The starting design was an antibody Fv set against 30S ribosomal protein S25e from a Candidatus Bathyarchaeota archaeon. All structures and outcomes described here were computed, and none was confirmed by experiment.

Target sequence: MSQGPREKKVGAIEIPDPNSKEVMGALKSMKAITPTAVAAQFNLKVSAAKKMLEELESQNKIKLEASSSNLKVYSLVSS

Starting design: VH: EVQLVESGGGLIQPGGSLRLSCVVSGFTISKHGMSWIRQAPGKGLEWVSVILTSGSTYYADSVKGRFTISRDSSQNTLYLQMNSLRAEDTAVYYCARIGQGFDAWGQGTLVTVSS VL: DIQMTQSPSPLSASVGDRVTITCQASQDVLPFFNWYQQKPGKAPKLLIHDAKKLQAGVPSRFSGSGSGTDFTFTISSLQPEDIATYYCQQTFDTGSTFGGGTKVEIK

Predicted structure:
Amino acid sequence: MSQGPREKKVGAIEIPDPNSKEVMGALKSMKAITPTAVAAQFNLKVSAAKKMLEELESQNKIKLEASSSNLKVYSLVSS
Amino acid sequence: EVQLVESGGGLIQPGGSLRLSCVVSGFTISKHGMSWIRQAPGKGLEWVSVILTSGSTYYADSVKGRFTISRDSSQNTLYLQMNSLRAEDTAVYYCARIGQGFDAWGQGTLVTVSS
Amino acid sequence: DIQMTQSPSPLSASVGDRVTITCQASQDVLPFFNWYQQKPGKAPKLLIHDAKKLQAGVPSRFSGSGSGTDFTFTISSLQPEDIATYYCQQTFDTGSTFGGGTKVEIK
Repeated sequence: MSQGPREKKVGAIEIPDPNSKEVMGALKSMKAITPTAVAAQFNLKVSAAKKMLEELESQNKIKLEASSSNLKVYSLVSS
Repeated sequence: EVQLVESGGGLIQPGGSLRLSCVVSGFTISKHGMSWIRQAPGKGLEWVSVILTSGSTYYADSVKGRFTISRDSSQNTLYLQMNSLRAEDTAVYYCARIGQGFDAWGQGTLVTVSS
Repeated sequence: DIQMTQSPSPLSASVGDRVTITCQASQDVLPFFNWYQQKPGKAPKLLIHDAKKLQAGVPSRFSGSGSGTDFTFTISSLQPEDIATYYCQQTFDTGSTFGGGTKVEIK
């Protein structure tokens, strides 16, 4: 996938669809889901990645495994 | 005790507009995703719309562009604005809270679209 | 959209029978899959979430299994109060879709 320099052309700030096939598929492959890993994977600001993960947590699709003052680690809810 | 109460249903002519309300108690509406689901008489459940905790909204293709979901956190109320109503929109409309599944539902409000 | 194919519909069984309802999703939905019961004139009631996790207060004769595309809902011993329509639901994507429903009747 191309990851061009799209940051200079952001006209409105929207959280990407956290339930898209692309997002859910990528999270499935992550051993540890963190805001920084998600931000890197999808070329997002860390704040947007945090909001995406908070939304998925509110839907009970990810669960918090560990937390500190500056790090949250999630996993996908498994079957 | 968690409660959801829908209101605003009724009889409307095709092309008309109607606004449904869902007043919730026992939880803070902005801390959950909220959804509208409808059921035509004698038929199954059809998902209509959702508003996520972020405020992002999504719609079934059959209602996209005609229906708008919204919420008022100060009144703990969910809304569905329905425009350009069609006979196919005739249904009982339920609101539901999203937790581990759609874990709380209202009793439904009937919308009948008929000339 | 993710299509949900639910079978059988309808289903006739006797009190005490083991009842099995299946649901097939048109794509992998992981465990993001729920089962609901709806009695006539009532709102749906969540029985099972995340494919197999029983809601609090739901009798243990109800169970769910499966993952991916194939899901099963079982009533181990049908009771008269279990006469209802049962719906599966995927919640993998934002446009959460329901199966067509299975009306369970006593024969």

Residues are numbered sequentially along each chain, without an antibody numbering scheme. Heavy-chain Leu52, Thr53 and Ser54 gathered around the target's helical Glu55, while heavy-chain Gly99 and Gln100 met target Asn60. Light-chain Asp28 formed a salt bridge with target Lys28, light-chain Phe32 and Phe92 rested on target Met24, and light-chain Pro31 lay against the target's C-terminal tail. This design was the first lead.

The light-chain F32K variant had seemingly lower predicted affinity than the current lead. Phe32 had packed against target Met24 and Lys61, and with lysine in its place no reliable pose emerged. An aromatic ring suits methionine and the hydrocarbon stem of lysine, whereas a new positive charge may have been repelled by Lys61.

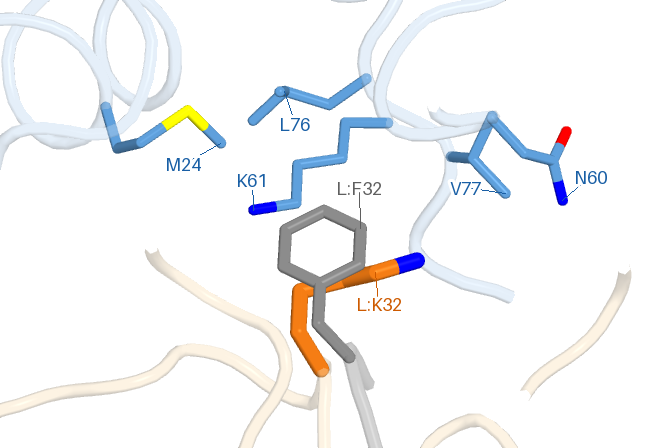
Light-chain F32K, with the old side chain in gray, the new one in orange, and target Met24, Asn60, Lys61, Leu76 and Val77 in blue. Here and below, any dashes link polar atoms that lie close in one sampled model; only those that persist from model to model count as bonds in the text.

In the modelling, heavy-chain I98V appeared neutral and was not kept. Both side chains only grazed target Ser58, so the missing methyl group probably had little to do.

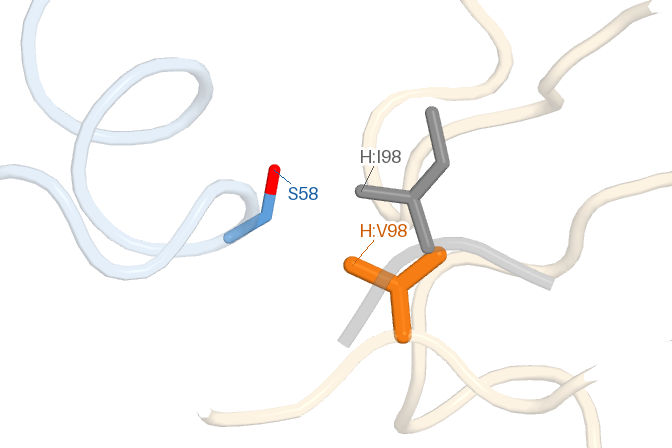
Heavy-chain I98V beside target Ser58.

Assessment of heavy-chain L52M with light-chain F92D predicted poorer binding. Leu52 had leaned on target Glu55, while Phe92 had covered target Met24 and hydrogen-bonded to Lys61 through its backbone. The variant could not be placed with confidence. Aspartate is a poor partner for methionine, although the two mutations could not be judged separately.

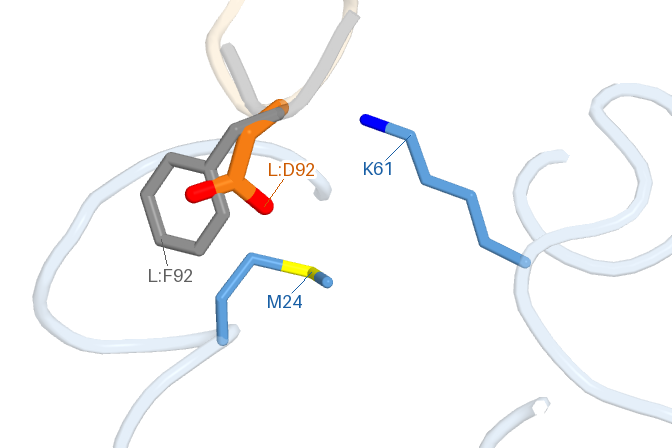
Light-chain F92D, laid onto the earlier design's pose, with target Met24 and Lys61.

Predicted binding by the light-chain D50L variant surpassed that of the current lead. Aspartate had scarcely reached target Val77, but leucine packed against it. Giving this nonpolar tail residue a nonpolar neighbor probably explained the gain, and the variant became the current lead.

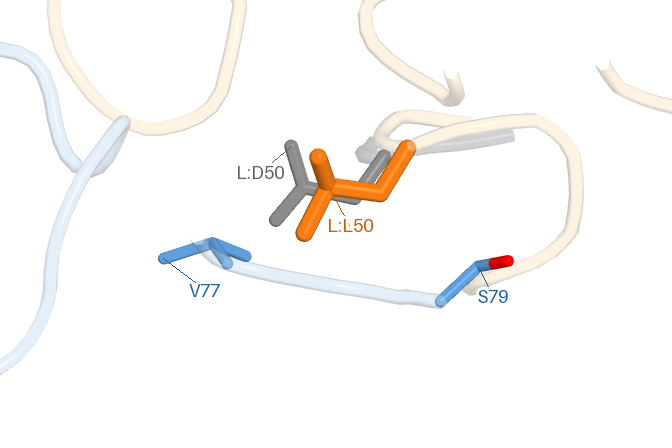
Light-chain D50L near target Val77 and Ser79.

The calculation placed heavy-chain T53K with light-chain L50D below the current lead. Thr53 had packed against target Glu55 and hydrogen-bonded to it through both backbone and side chain, while Leu50 had covered target Val77. No dependable pose remained. Since the starting design had docked with Asp50, the lysine probably added harm of its own, despite a charge complementary to glutamate.

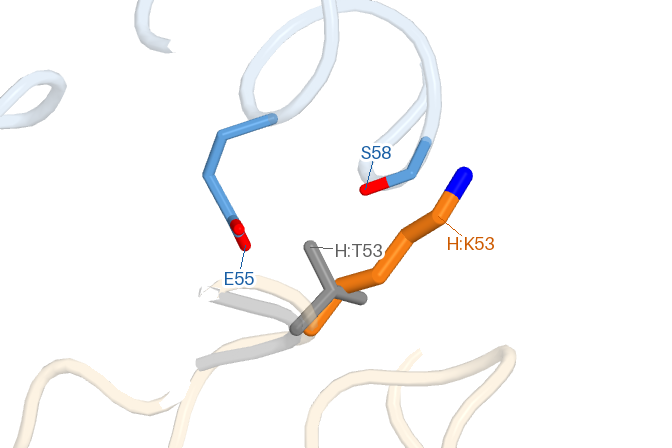
Heavy-chain T53K, laid onto the earlier design's pose, with target Glu55 and Ser58.

With heavy-chain Y58L and light-chain F32P, predicted affinity probably sank far below that of the current lead. Tyr58 had lain against target Asp17, and Phe32 against target Met24, Lys61 and Leu76. The variant had no convincing pose. Losing Phe32 again coincided with failed docking, though proline's backbone constraint or the loss of tyrosine could also have contributed.

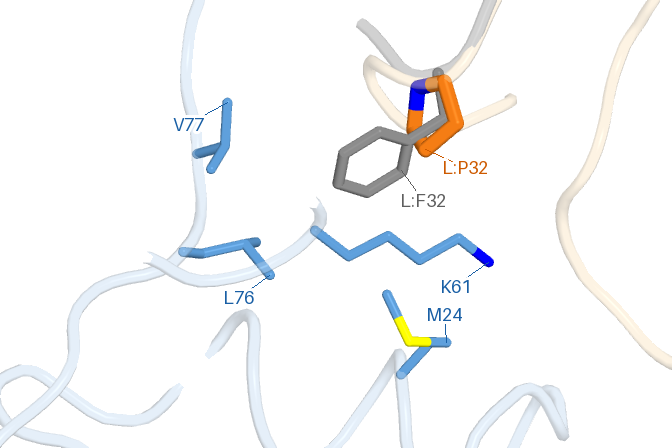
Light-chain F32P, laid onto the earlier design's pose, with target Met24, Lys61, Leu76 and Val77.

The heavy-chain T28D variant seemingly had about the same computed affinity as the current lead, which was retained. Neither threonine nor aspartate made lasting contact with the target.

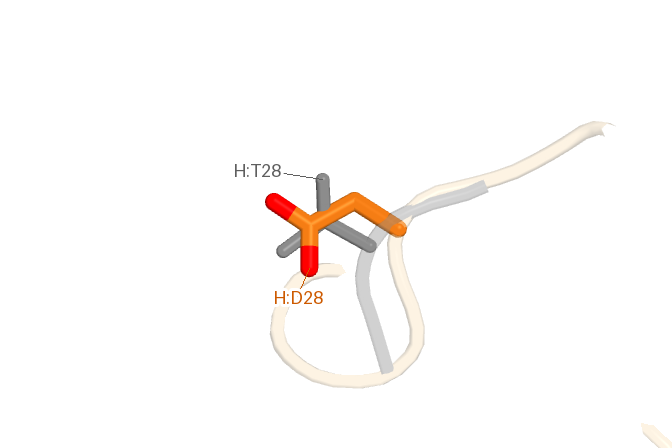
Heavy-chain T28D, with no target residue close enough to draw.

Heavy-chain S54R with light-chain K52Q appeared to compromise modelled binding. Arginine traded the serine's backbone hydrogen bond to target Glu55 for packing and a salt bridge with target Glu54, while glutamine kept the lysine's contact with target Ser79. Elsewhere, heavy-chain Thr53 stopped packing against Glu55, and light-chain Pro31 and Phe32 lost target Ser78 and Leu76, respectively. The new ion pair apparently did not repay these losses, which could not be assigned to either mutation alone.

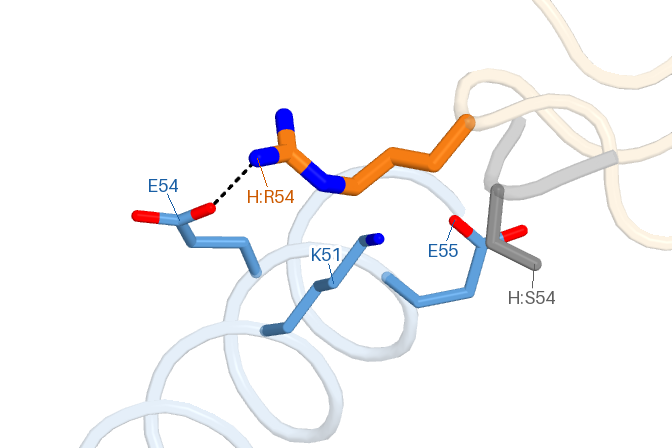
Heavy-chain S54R with target Lys51, Glu54 and Glu55.

Evaluation of light-chain P31V predicted essentially unchanged binding, and proline stayed. Valine kept the contact with target Ser78 but gave up Ser79, suggesting some latitude at this edge.

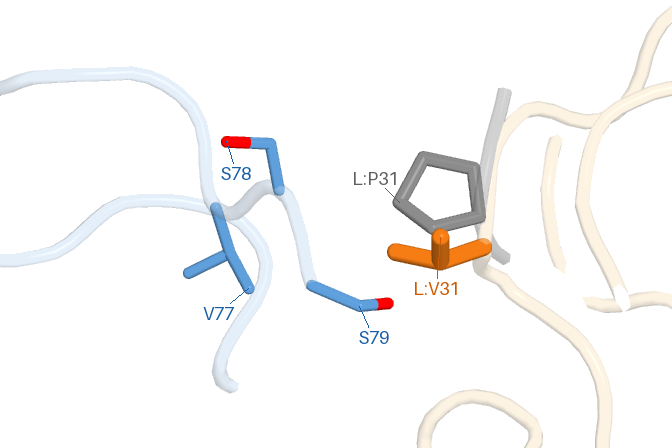
Light-chain P31V alongside target Val77, Ser78 and Ser79.

Computed binding by the heavy-chain L52Y variant exceeded that of the current lead. Leucine had touched target Pro18 and Glu55, whereas tyrosine spanned Glu55 and Gln59, a turn apart on the helix. Its broad ring plausibly fitted their long side chains better.

Other contacts shifted too. Light-chain Phe32 gained target Val77, light-chain Leu50 gained Ser79, and light-chain Leu30 exchanged packing against Lys28 for a backbone hydrogen bond. Heavy-chain Thr53 no longer packed against target Glu55, nor light-chain Pro31 against Ser78. The variant became the current lead.

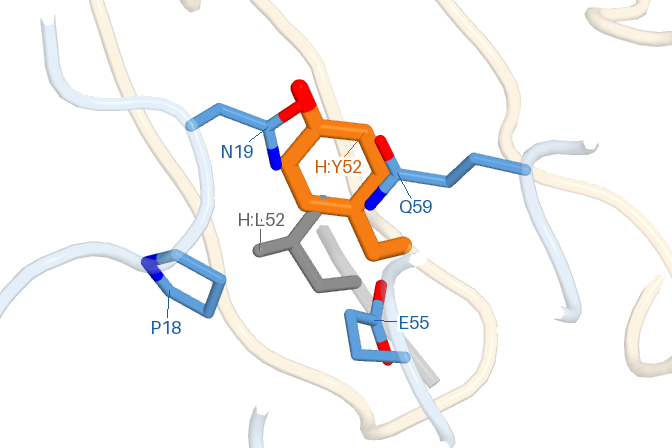
Heavy-chain L52Y among target Pro18, Asn19, Glu55 and Gln59.

The prediction put light-chain V29E far below the current lead. Valine had only brushed target Lys28, and glutamate made no stable contact. However, light-chain Leu30 lost its hydrogen bond to Lys28, and light-chain Asp93 lost its packing against target Lys21. Valine may have supported the loop from within, where a charge would be poorly tolerated.

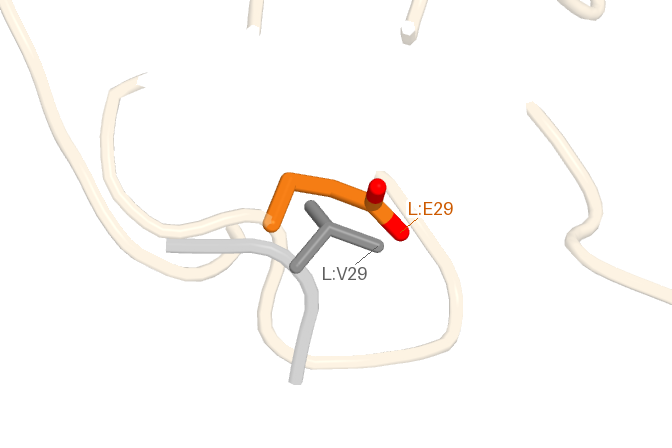
Light-chain V29E, with no target residue within drawing range.

With light-chain L30F and G95V, expected affinity probably rose above that of the current lead. In place of leucine's backbone hydrogen bond to target Lys28, phenylalanine lay across target Lys21, Met24, Gly25 and Lys28. Glycine leaves room on a helix face, and the flanking side chains offer hydrocarbon surface to a ring. Position 95 made no steady contact before or after, but an indirect contribution could not be excluded.

The pose also moved. Heavy-chain Ser54 gained a hydrogen bond to target Ser58, and light-chain Thr94 met target Asn19, while light-chain Ile2, Phe32 and Lys52 lost their packing against target Lys21, Leu76 and Ser79, respectively. Both mutations were carried forward.

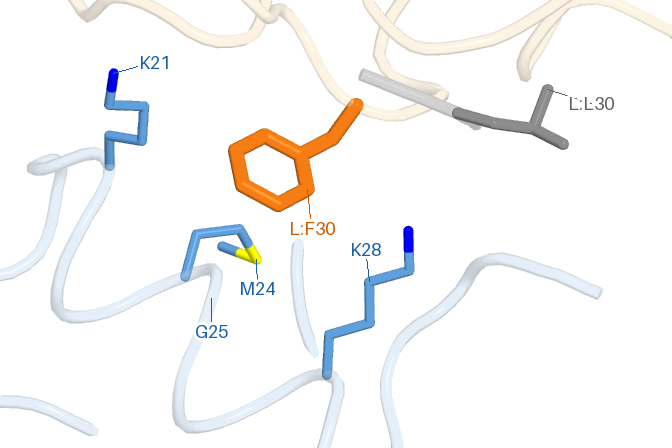
Light-chain L30F with target Lys21, Met24, Gly25 and Lys28.

The variant combining heavy-chain T28D and I29V seemingly matched the current lead in predicted affinity and was set aside. Neither position engaged the target consistently, before or after mutation.

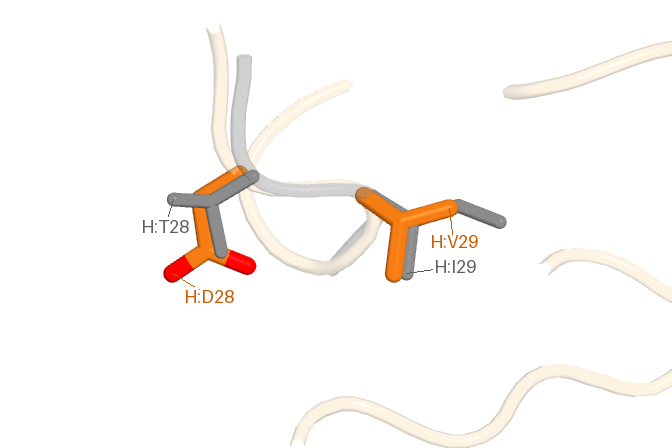
Heavy-chain T28D and I29V, with no target residue near enough to show.

In the modelling, heavy-chain S56T appeared to weaken binding. Threonine preserved the serine's hydrogen bond to target Glu55 and added packing against it. Light-chain Lys52 regained target Ser79, while light-chain Phe92 lost target Lys21. The extra methyl group may have nudged the pose, but the contacts gave no clear explanation.

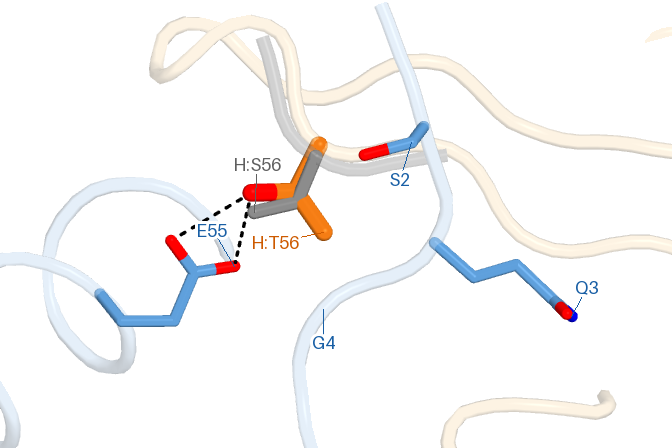
Heavy-chain S56T with target Ser2, Gln3, Gly4 and Glu55.

Assessment of heavy-chain T28D alone, now on the current lead, predicted little change in binding. The position still had no regular partner on the target, and threonine remained.

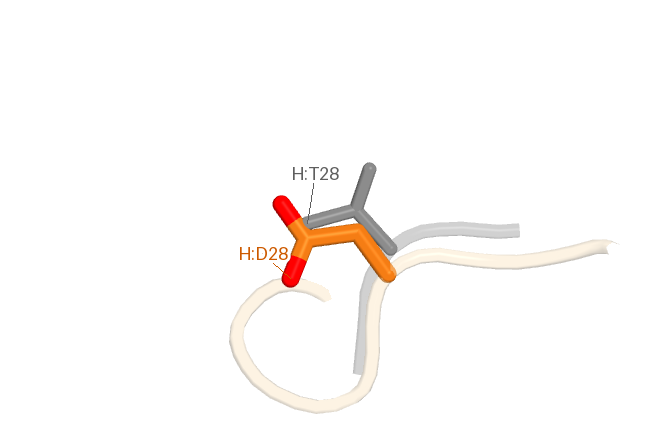
Heavy-chain T28D, with no target residue close enough to appear.

Predicted binding by the light-chain Q55H variant resembled that of the current lead. Neither glutamine nor histidine held a contact with the target, and the mutation was dropped.

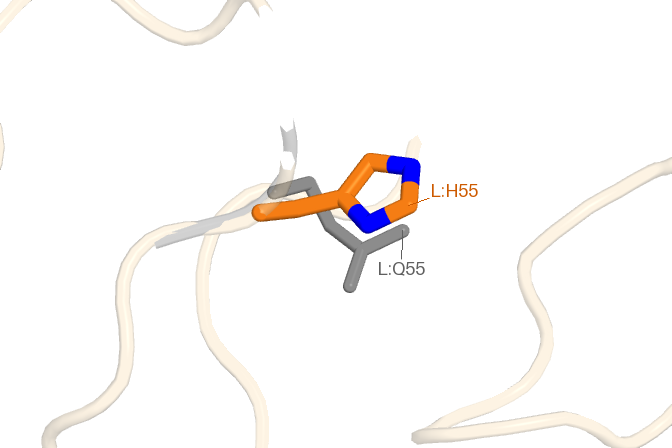
Light-chain Q55H, with no target residue near enough to draw.

The calculation placed light-chain K52L roughly level with the current lead, which again stood. Lysine's glancing contact with target Ser79 disappeared, while light-chain Phe32 recovered target Leu76, with no evident net effect.

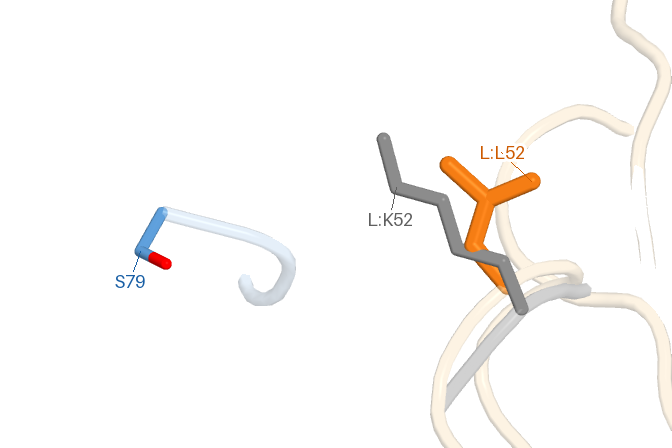
Light-chain K52L near target Ser79.

The best design overall carried heavy-chain L52Y and light-chain L30F, D50L and G95V. It had a confidently modelled interface and was predicted to bind far better than the starting design.

Final design: VH: EVQLVESGGGLIQPGGSLRLSCVVSGFTISKHGMSWIRQAPGKGLEWVSVIYTSGSTYYADSVKGRFTISRDSSQNTLYLQMNSLRAEDTAVYYCARIGQGFDAWGQGTLVTVSS VL: DIQMTQSPSPLSASVGDRVTITCQASQDVFPFFNWYQQKPGKAPKLLIHLAKKLQAGVPSRFSGSGSGTDFTFTISSLQPEDIATYYCQQTFDTVSTFGGGTKVEIK

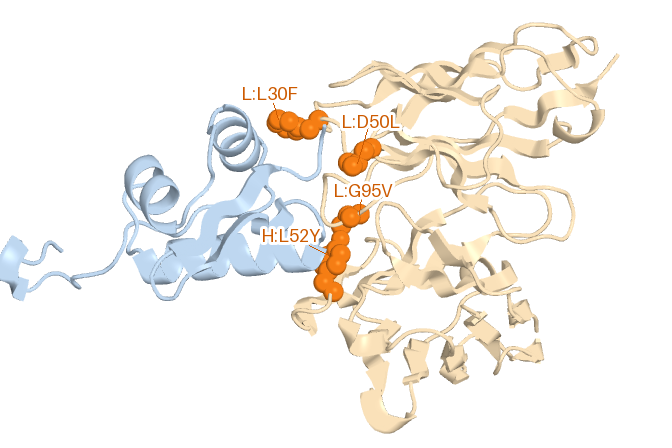
The whole final complex, with the target in pale blue, the binder in pale orange, and side chains that differ from the start as orange spheres.

Against this target, the predictions favored aromatic cover for the helix face around Met24. Light-chain Phe30 lay over target Gly25 and its neighbors, although it was only tested together with Val95. Light-chain Phe32 bridged target Met24 and Lys61, and light-chain Phe92 covered target Ser20, Lys21 and Met24. Nearby, the predictions preferred nonpolar leucine at light-chain position 50 against target Val77, and tyrosine at heavy-chain position 52 against target Gln59.

The favored polar contacts came from small side chains and backbone. Heavy-chain Ser54 and Ser56 hydrogen-bonded to target Glu55, with Ser54 also reaching Ser58. The backbone of heavy-chain Gly99 held target Asn60, and those of light-chain Thr91 and Phe92 held Lys61.

The predictions disfavored charge at light-chain positions 29, 32 and 50, and even the modest enlargement of heavy-chain Ser56. Variants that included aspartate at light-chain position 92, proline at light-chain position 32, or long basic residues at heavy-chain positions 53 or 54 also fared worse, though each carried a second mutation. Apparent charge complementarity was a poor guide here, and the modelled gains accompanied better packing on the target's helices and tail.